# A Nanobody Against a Parcubacteria PIN Domain

The target was a PIN domain-containing protein from the Parcubacteria group, possibly a single domain of a longer chain.

Target sequence: MSYLLDSNILIDFLNGHKETYAWVADQRKAGSILKISFVSRIEVLSLSELKDSQIKQIEDFLNTFDMNPFVSLDILGTAAALRRKKLLTLGDATIAATAIVGRMTLVTNDKKMLKVAKELVPVLSV

Starting nanobody (VHH) sequence: QVQLQESGGGLVQAGGSLRLSCAASGSVSSISASGWYRQAPGKQREFVAISGILRTEYAGSVKGRFTISRDNAKNTVYLQMNSLEPEDTAVYYCNVGVGYNSYWGQGTQVTVSA

Computed backbone of the complex, before any changes:
């Protein structure tokens, strides 16, 4: 099973949310493929007032997820189409497009993302 | 390969304290998160505490009495348990995330007598 984790899932994990922690542990035990978009790497590392030691720990954590550092033209075009509908921010549209093009289940607790993306790709909240 | 060694469990009277340790050895890189769970006889394993990189979360039943902490130099996770009650009697398990993997300790028995 391939999952694309939205930024809020990663932030919940970093904040010690028990449900998110358990879900990630279960998926890793099951051998599921856990992926992130480059957008989520930027958003998580952009949290304000991070200390250097926290940045290092967060980088090590993010490196445990599969992430293609290159963005395909298909993802860019899909994100642009979603942006024309004016329902998602640029970041959310890019994350959703990554799940759509990659045929992954999008994992998010953001209610707006769940509502918009469920019409286009399988979605899961934790 | 990461091995976890739990210690610090035992028998204690109500109102007492124990400190559990969970030492990680082997190919230990950055610990992404660590937590403690417990399981009483005939019950499902339940969440006790999780220390994320940014914030720590506790089960409501232990908040204010238990404290999770970590010594990164020793790759060791601790659970300080104060004001213990008979209801805290359980096998306590640590769980740590290291790299792509999640590891569980063998469990340590904590018994709180009235």
């Amino acid at each position: 099973m391939s999952y694309l984790l939205d930024s809020n899932i990663l932030i919940d994990f970093l904040n010690g949310h028990k449900e998110t922690y358990a879900w990630v542990a279960d998926q890793r035990k099951a051998g599921s493929i856990l992926k992130i978009s480059f957008v989520s790497r930027i958003e998580v590392l952009s949290l304000s007032e991070l200390k250097d030691s926290q940045i290092k720990q967060i980088e090590d954590f993010l490196n445990t997820f599969d992430m293609n550092p290159f963005v395909s033209l298909d993802i860019l075009g899909t994100a642009a189409a979603l942006r024309r509908k004016k329902l998602l921010t640029l970041g959310d549209a890019t994350i959703a497009a990554t799940a759509i093009v990659g045929r992954m289940t999008l994992v998010t607790n953001d209610k707006k993302m769940l509502k918009v993306a469920k019409e286009l790709v399988p979605v899961l909240s934790v | 390969q990461v091995q976890l060694q739990e210690s610090g469990g035992g028998l204690v009277q109500a109102g007492g304290s124990l400190r559990l340790s969970c030492a990680a050895s082997g190919s230990v890189s950055s610990i992404s998160a660590s937590g403690w769970y417990r399981q009483a006889p005939g019950k499902q394993r339940e969440f006790v505490a999780i220390s994320g990189i940014l914030r720590t979360e506790y089960a409501g039943s232990v908040k204010g009495r238990f404290t999770i902490s970590r010594d990164n130099a020793k790759n060791t996770v601790y659970l300080q348990m104060n004001s213990l009650e008979p209801e805290d009697t359980a096998v306590y398990y640590c769980n740590v995330g290291v790299g792509y993997n999640s590891y569980w300790g063998q469990g340590t028995q904590v018994t709180v007598s009235a």

The site was largely helical. One stretch of the target, from F13 to K29, included a short loop at G16 and H17, and another ran from L47 to D66. Both mixed hydrophobic side chains with polar and charged ones. Residues are numbered sequentially along each chain, without an antibody numbering scheme.

All structures and binding outcomes were computed, and none was checked by experiment. Each variant was made from the parent sequence, meaning the best design up to that point.

## CDR1 and CDR2

The first variant combined A33S in CDR1 with I53Y in CDR2. The starting nanobody could not be placed reliably on the target, so neither original residue had assignable contacts. Predicted binding was about unchanged relative to the parent sequence. An added hydroxyl and an aromatic ring left the placement unresolved, and neither mutation was kept.

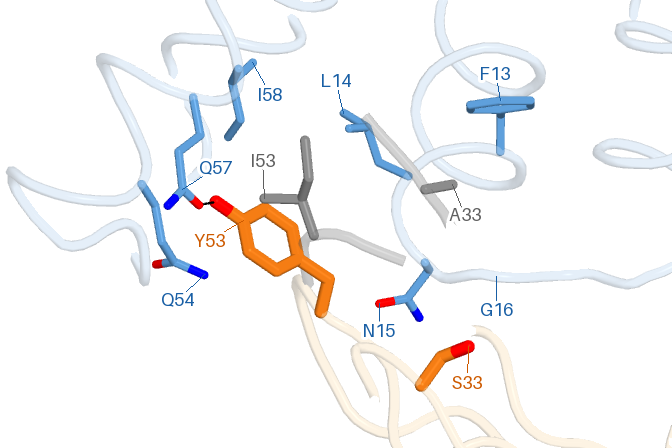
A33S and I53Y are shown near target F13, L14, Q57 and I58, with old side chains in gray, new ones in orange and target residues in blue. Here and below, any dashes link polar atoms that lie close in one sampled model; a bond that most other predictions lack is treated as absent in the text.

Following I53W, which exchanged the branched isoleucine for a broad indole, the nanobody was predicted to bind more weakly. It still lacked a dependable pose, so no contact could explain the decline.

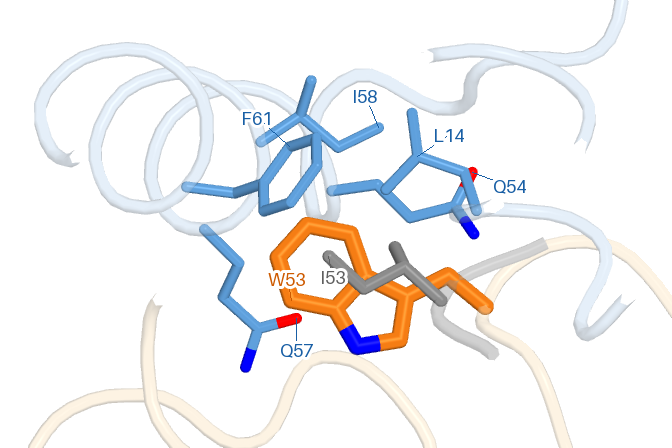
I53W is shown with target L14, Q54, Q57, I58 and F61.

G52V was examined next, adding a branched side chain to CDR2. Predicted binding was diminished by it. Valine allows fewer backbone conformations than glycine and may have constrained the loop, although the complex remained too uncertain to tell.

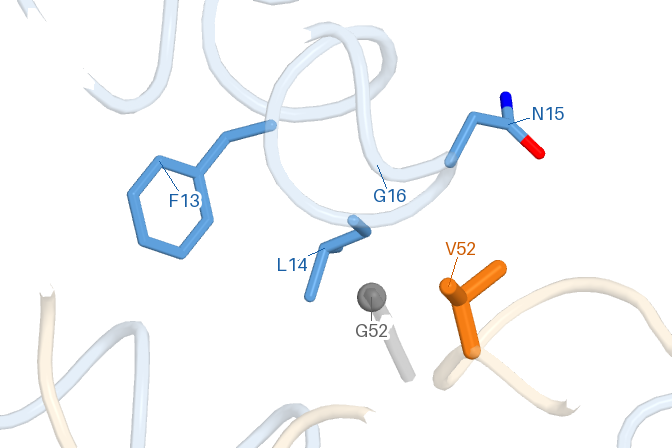
G52V is shown with target F13, L14, N15 and G16.

A33D and L54G together placed a charge in CDR1 and removed a hydrophobic side chain from CDR2. Computed binding was weakened relative to the parent sequence. No reliable interface emerged to separate their effects, and the starting sequence remained the parent.

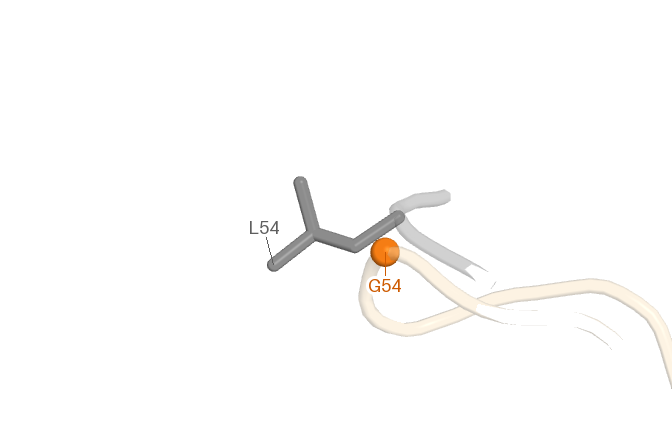
L54G is shown with the earlier binder laid onto the variant's pose and no target residue near enough to draw.

## CDR3 and its neighbouring loops

G97L put a leucine in CDR3, replacing a glycine with no defined contacts. Following this mutation, the nanobody was predicted to bind far more strongly. A clear pose appeared, with L97 resting against target F13, Y21 and A25. These aromatic rings and the alanine methyl offered a nonpolar patch, which leucine could probably shield from water as glycine could not. G97L was carried forward.

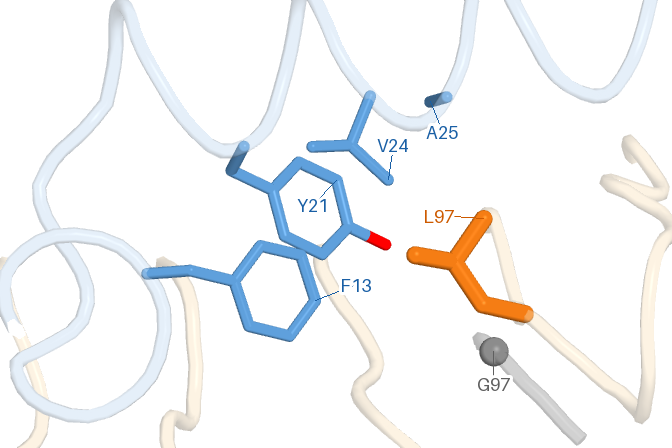
G97L is shown with target F13, Y21, V24 and A25.

L54E was then examined in CDR2, where the leucine lay against target L14 and N15 and shared a main-chain hydrogen bond with L14. Predicted binding was essentially unaffected. The pose changed, however, and E54 contacted target I33 and L34, hydrogen bonding to the backbone of the latter. The result therefore did not show that glutamate suited the leucine's original surroundings. L54 was retained.

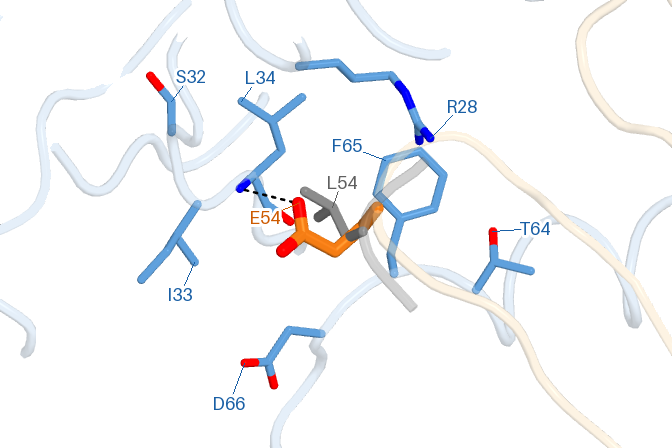
L54E is shown near target I33, L34, F65 and D66, with the earlier binder laid onto the variant's pose.

The next variant paired S32N in CDR1 with N95G in CDR3. S32 had touched target F61, while N95 had lain against target Y21 and hydrogen bonded to it through backbone and side chain. Predicted binding was greatly weakened relative to the parent sequence, and the defined pose was lost. Removing the amide beside Y21 was a plausible cause, but crowding at position 32 could also have contributed.

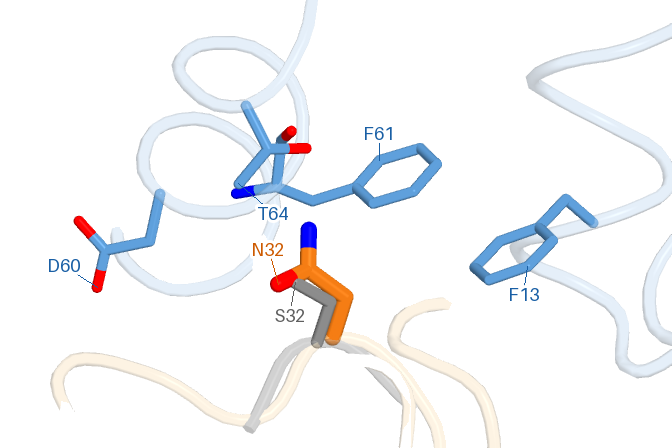
S32N is shown near target F13, D60, F61 and T64, with the variant laid onto the parent's pose.

V28I enlarged a CDR1 residue that had no consistent target contact, and the accompanying L97G removed the side chain lying on target F13, Y21 and A25. Following these mutations, the nanobody was expected to bind far more weakly. It could no longer be placed with confidence. Although V28I was not tested alone, the result agreed with the earlier, isolated benefit of leucine at position 97.

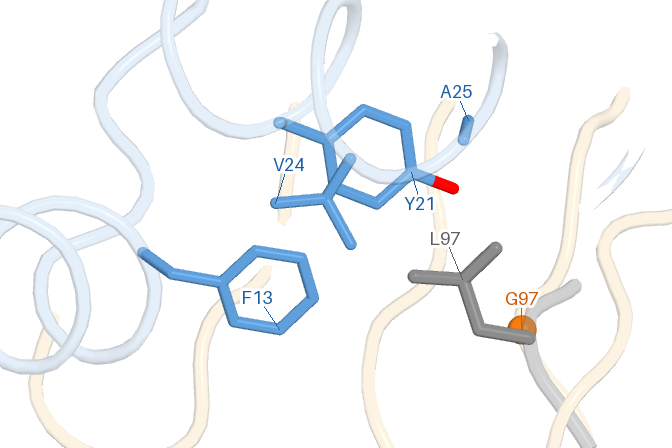
L97G is shown with target F13, Y21, V24 and A25.

Y100D was examined at a CDR3 position where tyrosine had leaned on target T64. Predicted binding was enhanced by it. D100 lay against target R28 instead, and its negative charge may have complemented the arginine, although no salt bridge was seen. Y100D joined G97L in the parent sequence.

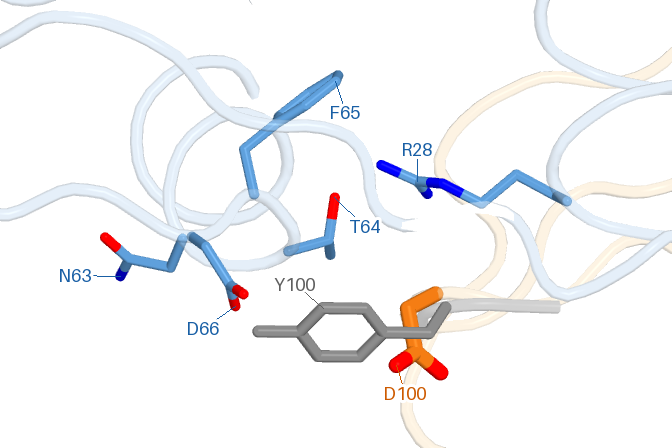
Y100D is shown with target R28, T64 and D66.

I50N and G52H altered CDR2 together. I50 had rested on target G16, K18 and Y21, whereas G52 had only grazed target F13, L14 and G16. Modelled binding was much weakened relative to the parent sequence, and no trustworthy pose remained. Asparagine may have spoiled a nonpolar contact, or histidine may have needed more room than was available. The pair could not distinguish these explanations.

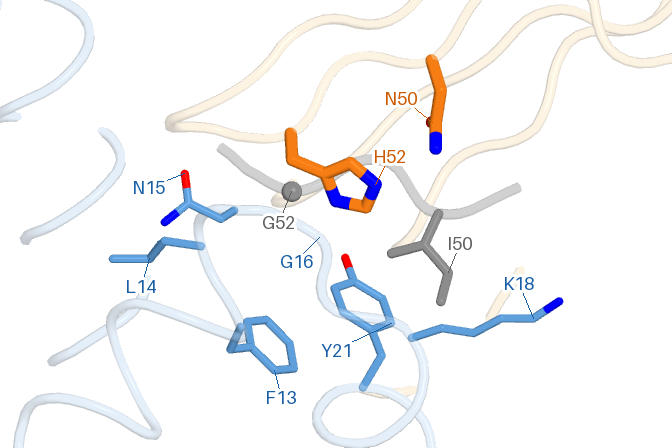
I50N and G52H are shown with target F13, L14, G16, K18 and Y21.

## The target surfaces around R28 and G16

S102N enlarged a CDR3 serine that had nestled against target A25, R28 and K29 and hydrogen bonded to the backbone of A25. Following this mutation, the nanobody was predicted to bind far more weakly. N102 merely brushed target Y21 and A25. Binder I53 gained contact with target Q54, but Y21 lost its hydrogen bonds to the backbones of binder G35 and N95, as well as its contact with L97. A small increase in size apparently unsettled the surrounding interface.

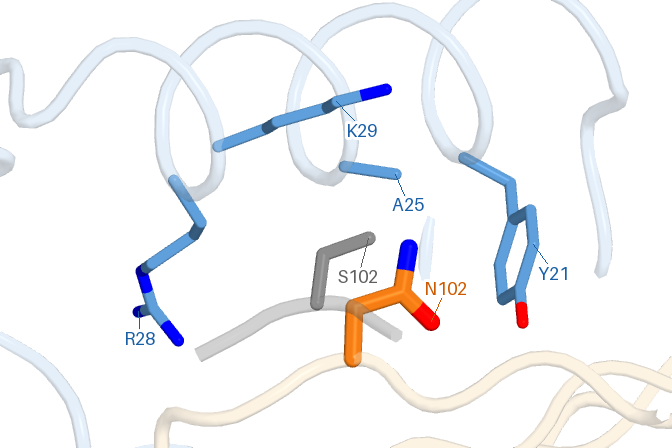
S102N is shown with target Y21, A25, R28 and K29.

D100R was examined next, reversing the charge of the residue beside target R28. Predicted binding was enhanced by it. R100 lay against target T64, hydrogen bonded to its backbone and formed a salt bridge with target D66. Aspartate and arginine had each improved on their predecessor, probably because this region offered partners of either charge, with the longer arginine making more specific interactions. R100 was carried forward.

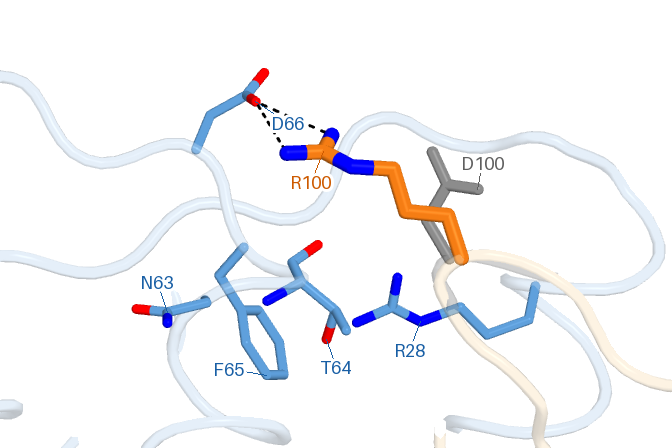
D100R is shown with target R28, T64 and D66.

R55K and E57F were combined in CDR2. R55 had touched target N15 and shared a main-chain hydrogen bond with target L14, while E57 had rested on target G16. Computed binding was weakened relative to the parent sequence. K55 preserved the arginine's contacts, but F57 scarcely reached G16. The ring may have fitted this loop poorly, though a cost from lysine could not be excluded.

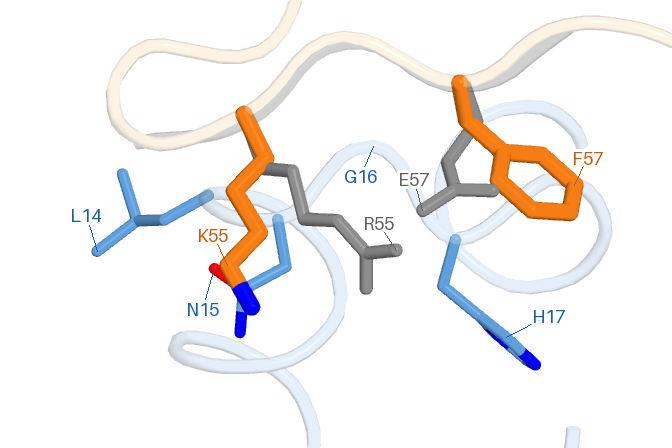
R55K and E57F are shown with target L14, N15, G16 and H17.

S102N then recurred in the parent carrying R100, where the serine still met target A25, R28 and K29. Following the mutation, the nanobody was again predicted to bind far more weakly. This time N102 touched A25 and hydrogen bonded to target Y21, and binder S30 and R100 gained contacts with target D60 and R28, respectively. Yet Y21 lost its contact with binder Y37 and its hydrogen bonds to the G35 and N95 backbones. The new interactions apparently did not repay that disruption.

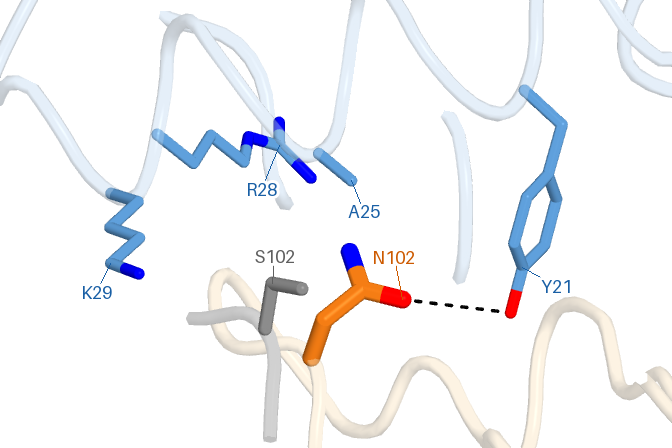
S102N is shown with target Y21, A25, R28 and K29.

R55L and E57L were examined together, replacing the charged residues alongside target L14, N15 and G16. Predicted binding was greatly diminished. L55 kept the arginine's contacts and L57 spread across target G16, H17 and K18, while binder L54 lost touch with N15. These modest changes did not readily explain so large a decline, although leucines may have been poorly matched to this fairly polar surface.

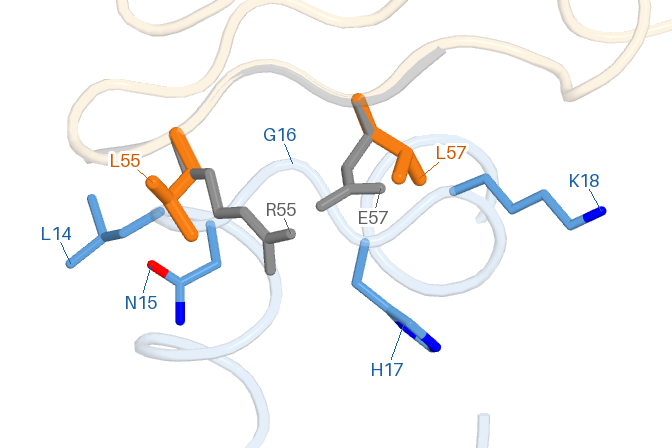
R55L and E57L are shown with target L14, N15, G16, H17 and K18.

## The target surfaces around Y21 and L14

A33G and S34A trimmed adjacent CDR1 side chains. A33 had pressed on target F13 and Y21, and S34 had made only glancing contact with Y21. Predicted binding was improved relative to the parent sequence. G33 hardly touched Y21, but the backbone of A34 now hydrogen bonded to it. Binder S30 gained contact with target D60, while binder Y37 parted from Y21 and binder L54 from target N15. Smaller side chains may have let the main chain approach the tyrosine more favorably. Neither mutation could be credited alone, and both were kept.

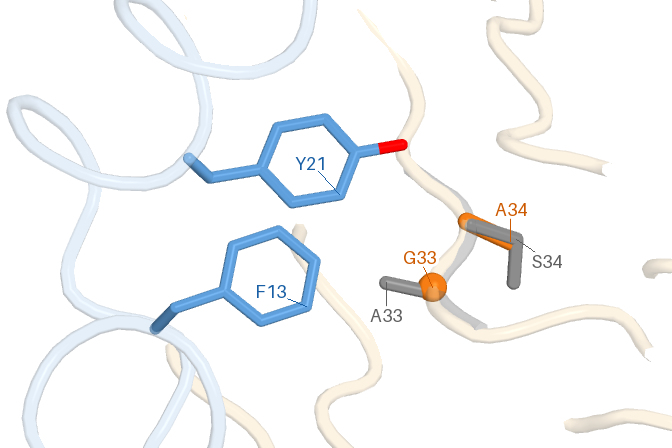
A33G and S34A are shown with target F13 and Y21.

S102Y substituted an aromatic ring for the serine that hydrogen bonded to target A25 and touched R28 and K29. Following this mutation, the nanobody was expected to bind more weakly. Y102 lay on target Y21 and A25, but binder L97 lost contact with both, and the N95 backbone lost its bond to Y21. Elsewhere, binder S30 gained a hydrogen bond to target D60, and I53 and R100 reached target Q54 and R28, respectively. The new ring seemed to compete with L97 for the same surface.

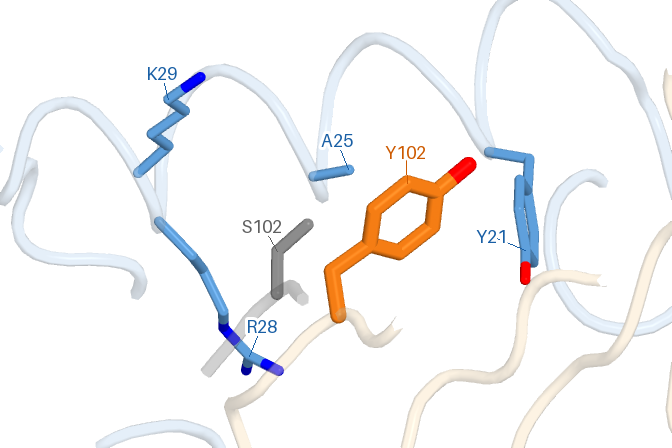
S102Y is shown with target Y21, A25, R28 and K29.

N95W was examined at the asparagine whose side chain and backbone both hydrogen bonded to target Y21. Predicted binding was sharply diminished by it. W95 still touched Y21, but without those bonds. Binder L97 separated from target Y21 and A25, and the binder G99 backbone lost its bond to target R28. There were new hydrogen bonds from binder S30 to target D60 and from the binder S32 backbone to Y21, and I53 met target Q54. The indole's bulk had probably displaced CDR3 too much for these to compensate.

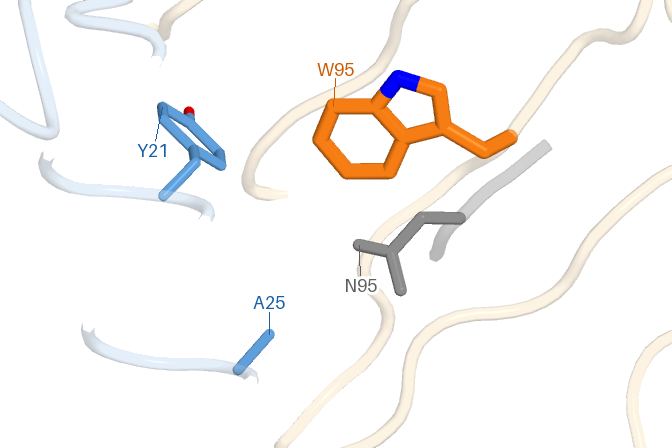
N95W is shown with target Y21 and A25.

L54D introduced a short acidic side chain where leucine had contacted target L14 and shared a main-chain hydrogen bond with it. Computed binding was greatly weakened relative to the parent sequence. D54 hydrogen bonded to target Q54 instead, binder R55 lost its main-chain bond to L14, and E57 left target G16. Glutamate had earlier been tolerated here, but in a different pose. Neither acid preserved the L14 contact, suggesting that this arrangement of CDR2 relied on a nonpolar residue.

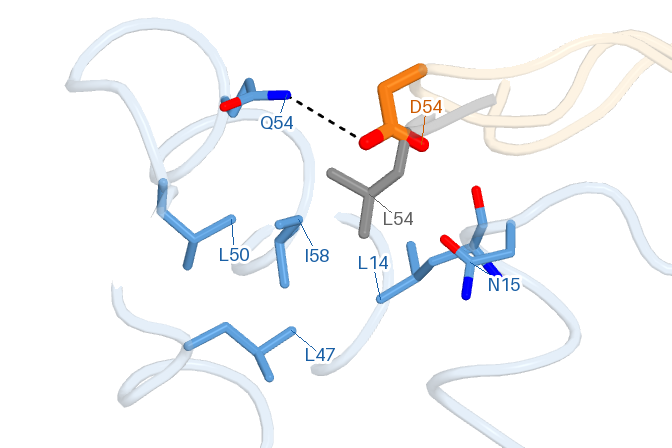
L54D is shown with target L14, N15, L47, L50, Q54 and I58.

## The interface as a whole

The best design carried A33G, S34A, G97L and Y100R, the last reached by way of aspartate. It had a confidently modelled interface and was predicted to bind far more strongly than the starting nanobody.

Final sequence: QVQLQESGGGLVQAGGSLRLSCAASGSVSSISGAGWYRQAPGKQREFVAISGILRTEYAGSVKGRFTISRDNAKNTVYLQMNSLEPEDTAVYYCNVLVGRNSYWGQGTQVTVSA

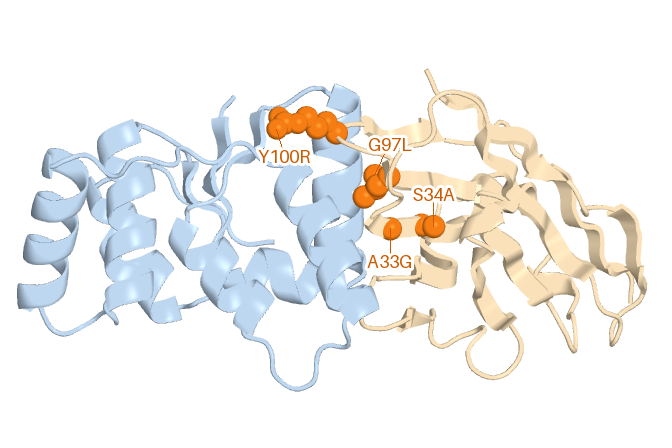
The final complex is shown with the target in pale blue, the binder in pale orange and side chains that differ from the start as orange spheres.

The predictions favored a binder organized around target Y21. Leucine at position 97 covered the patch formed by F13, Y21 and A25, while N95 and the backbones of A34 and G35 hydrogen bonded to the tyrosine. Small residues were preferred nearby, with glycine and alanine as a pair at 33 and 34 and serine at 102. At position 100, arginine reaching target T64 and D66 was the best residue tried.

In CDR2, the favored arrangement held the backbone of residues 53 to 55 against target L14, supported by nonpolar I50, I53 and L54, with G52, R55 and E57 retained. Evidence for positions 50, 55 and 57 came only from paired mutations. The predictions argued against glycine at 97, larger residues at 52 or 102, tryptophan at 95, aspartate at 54 and leucines at both 55 and 57. Above all, they disfavored new contacts gained at the expense of the hold of L97 and N95 on target Y21.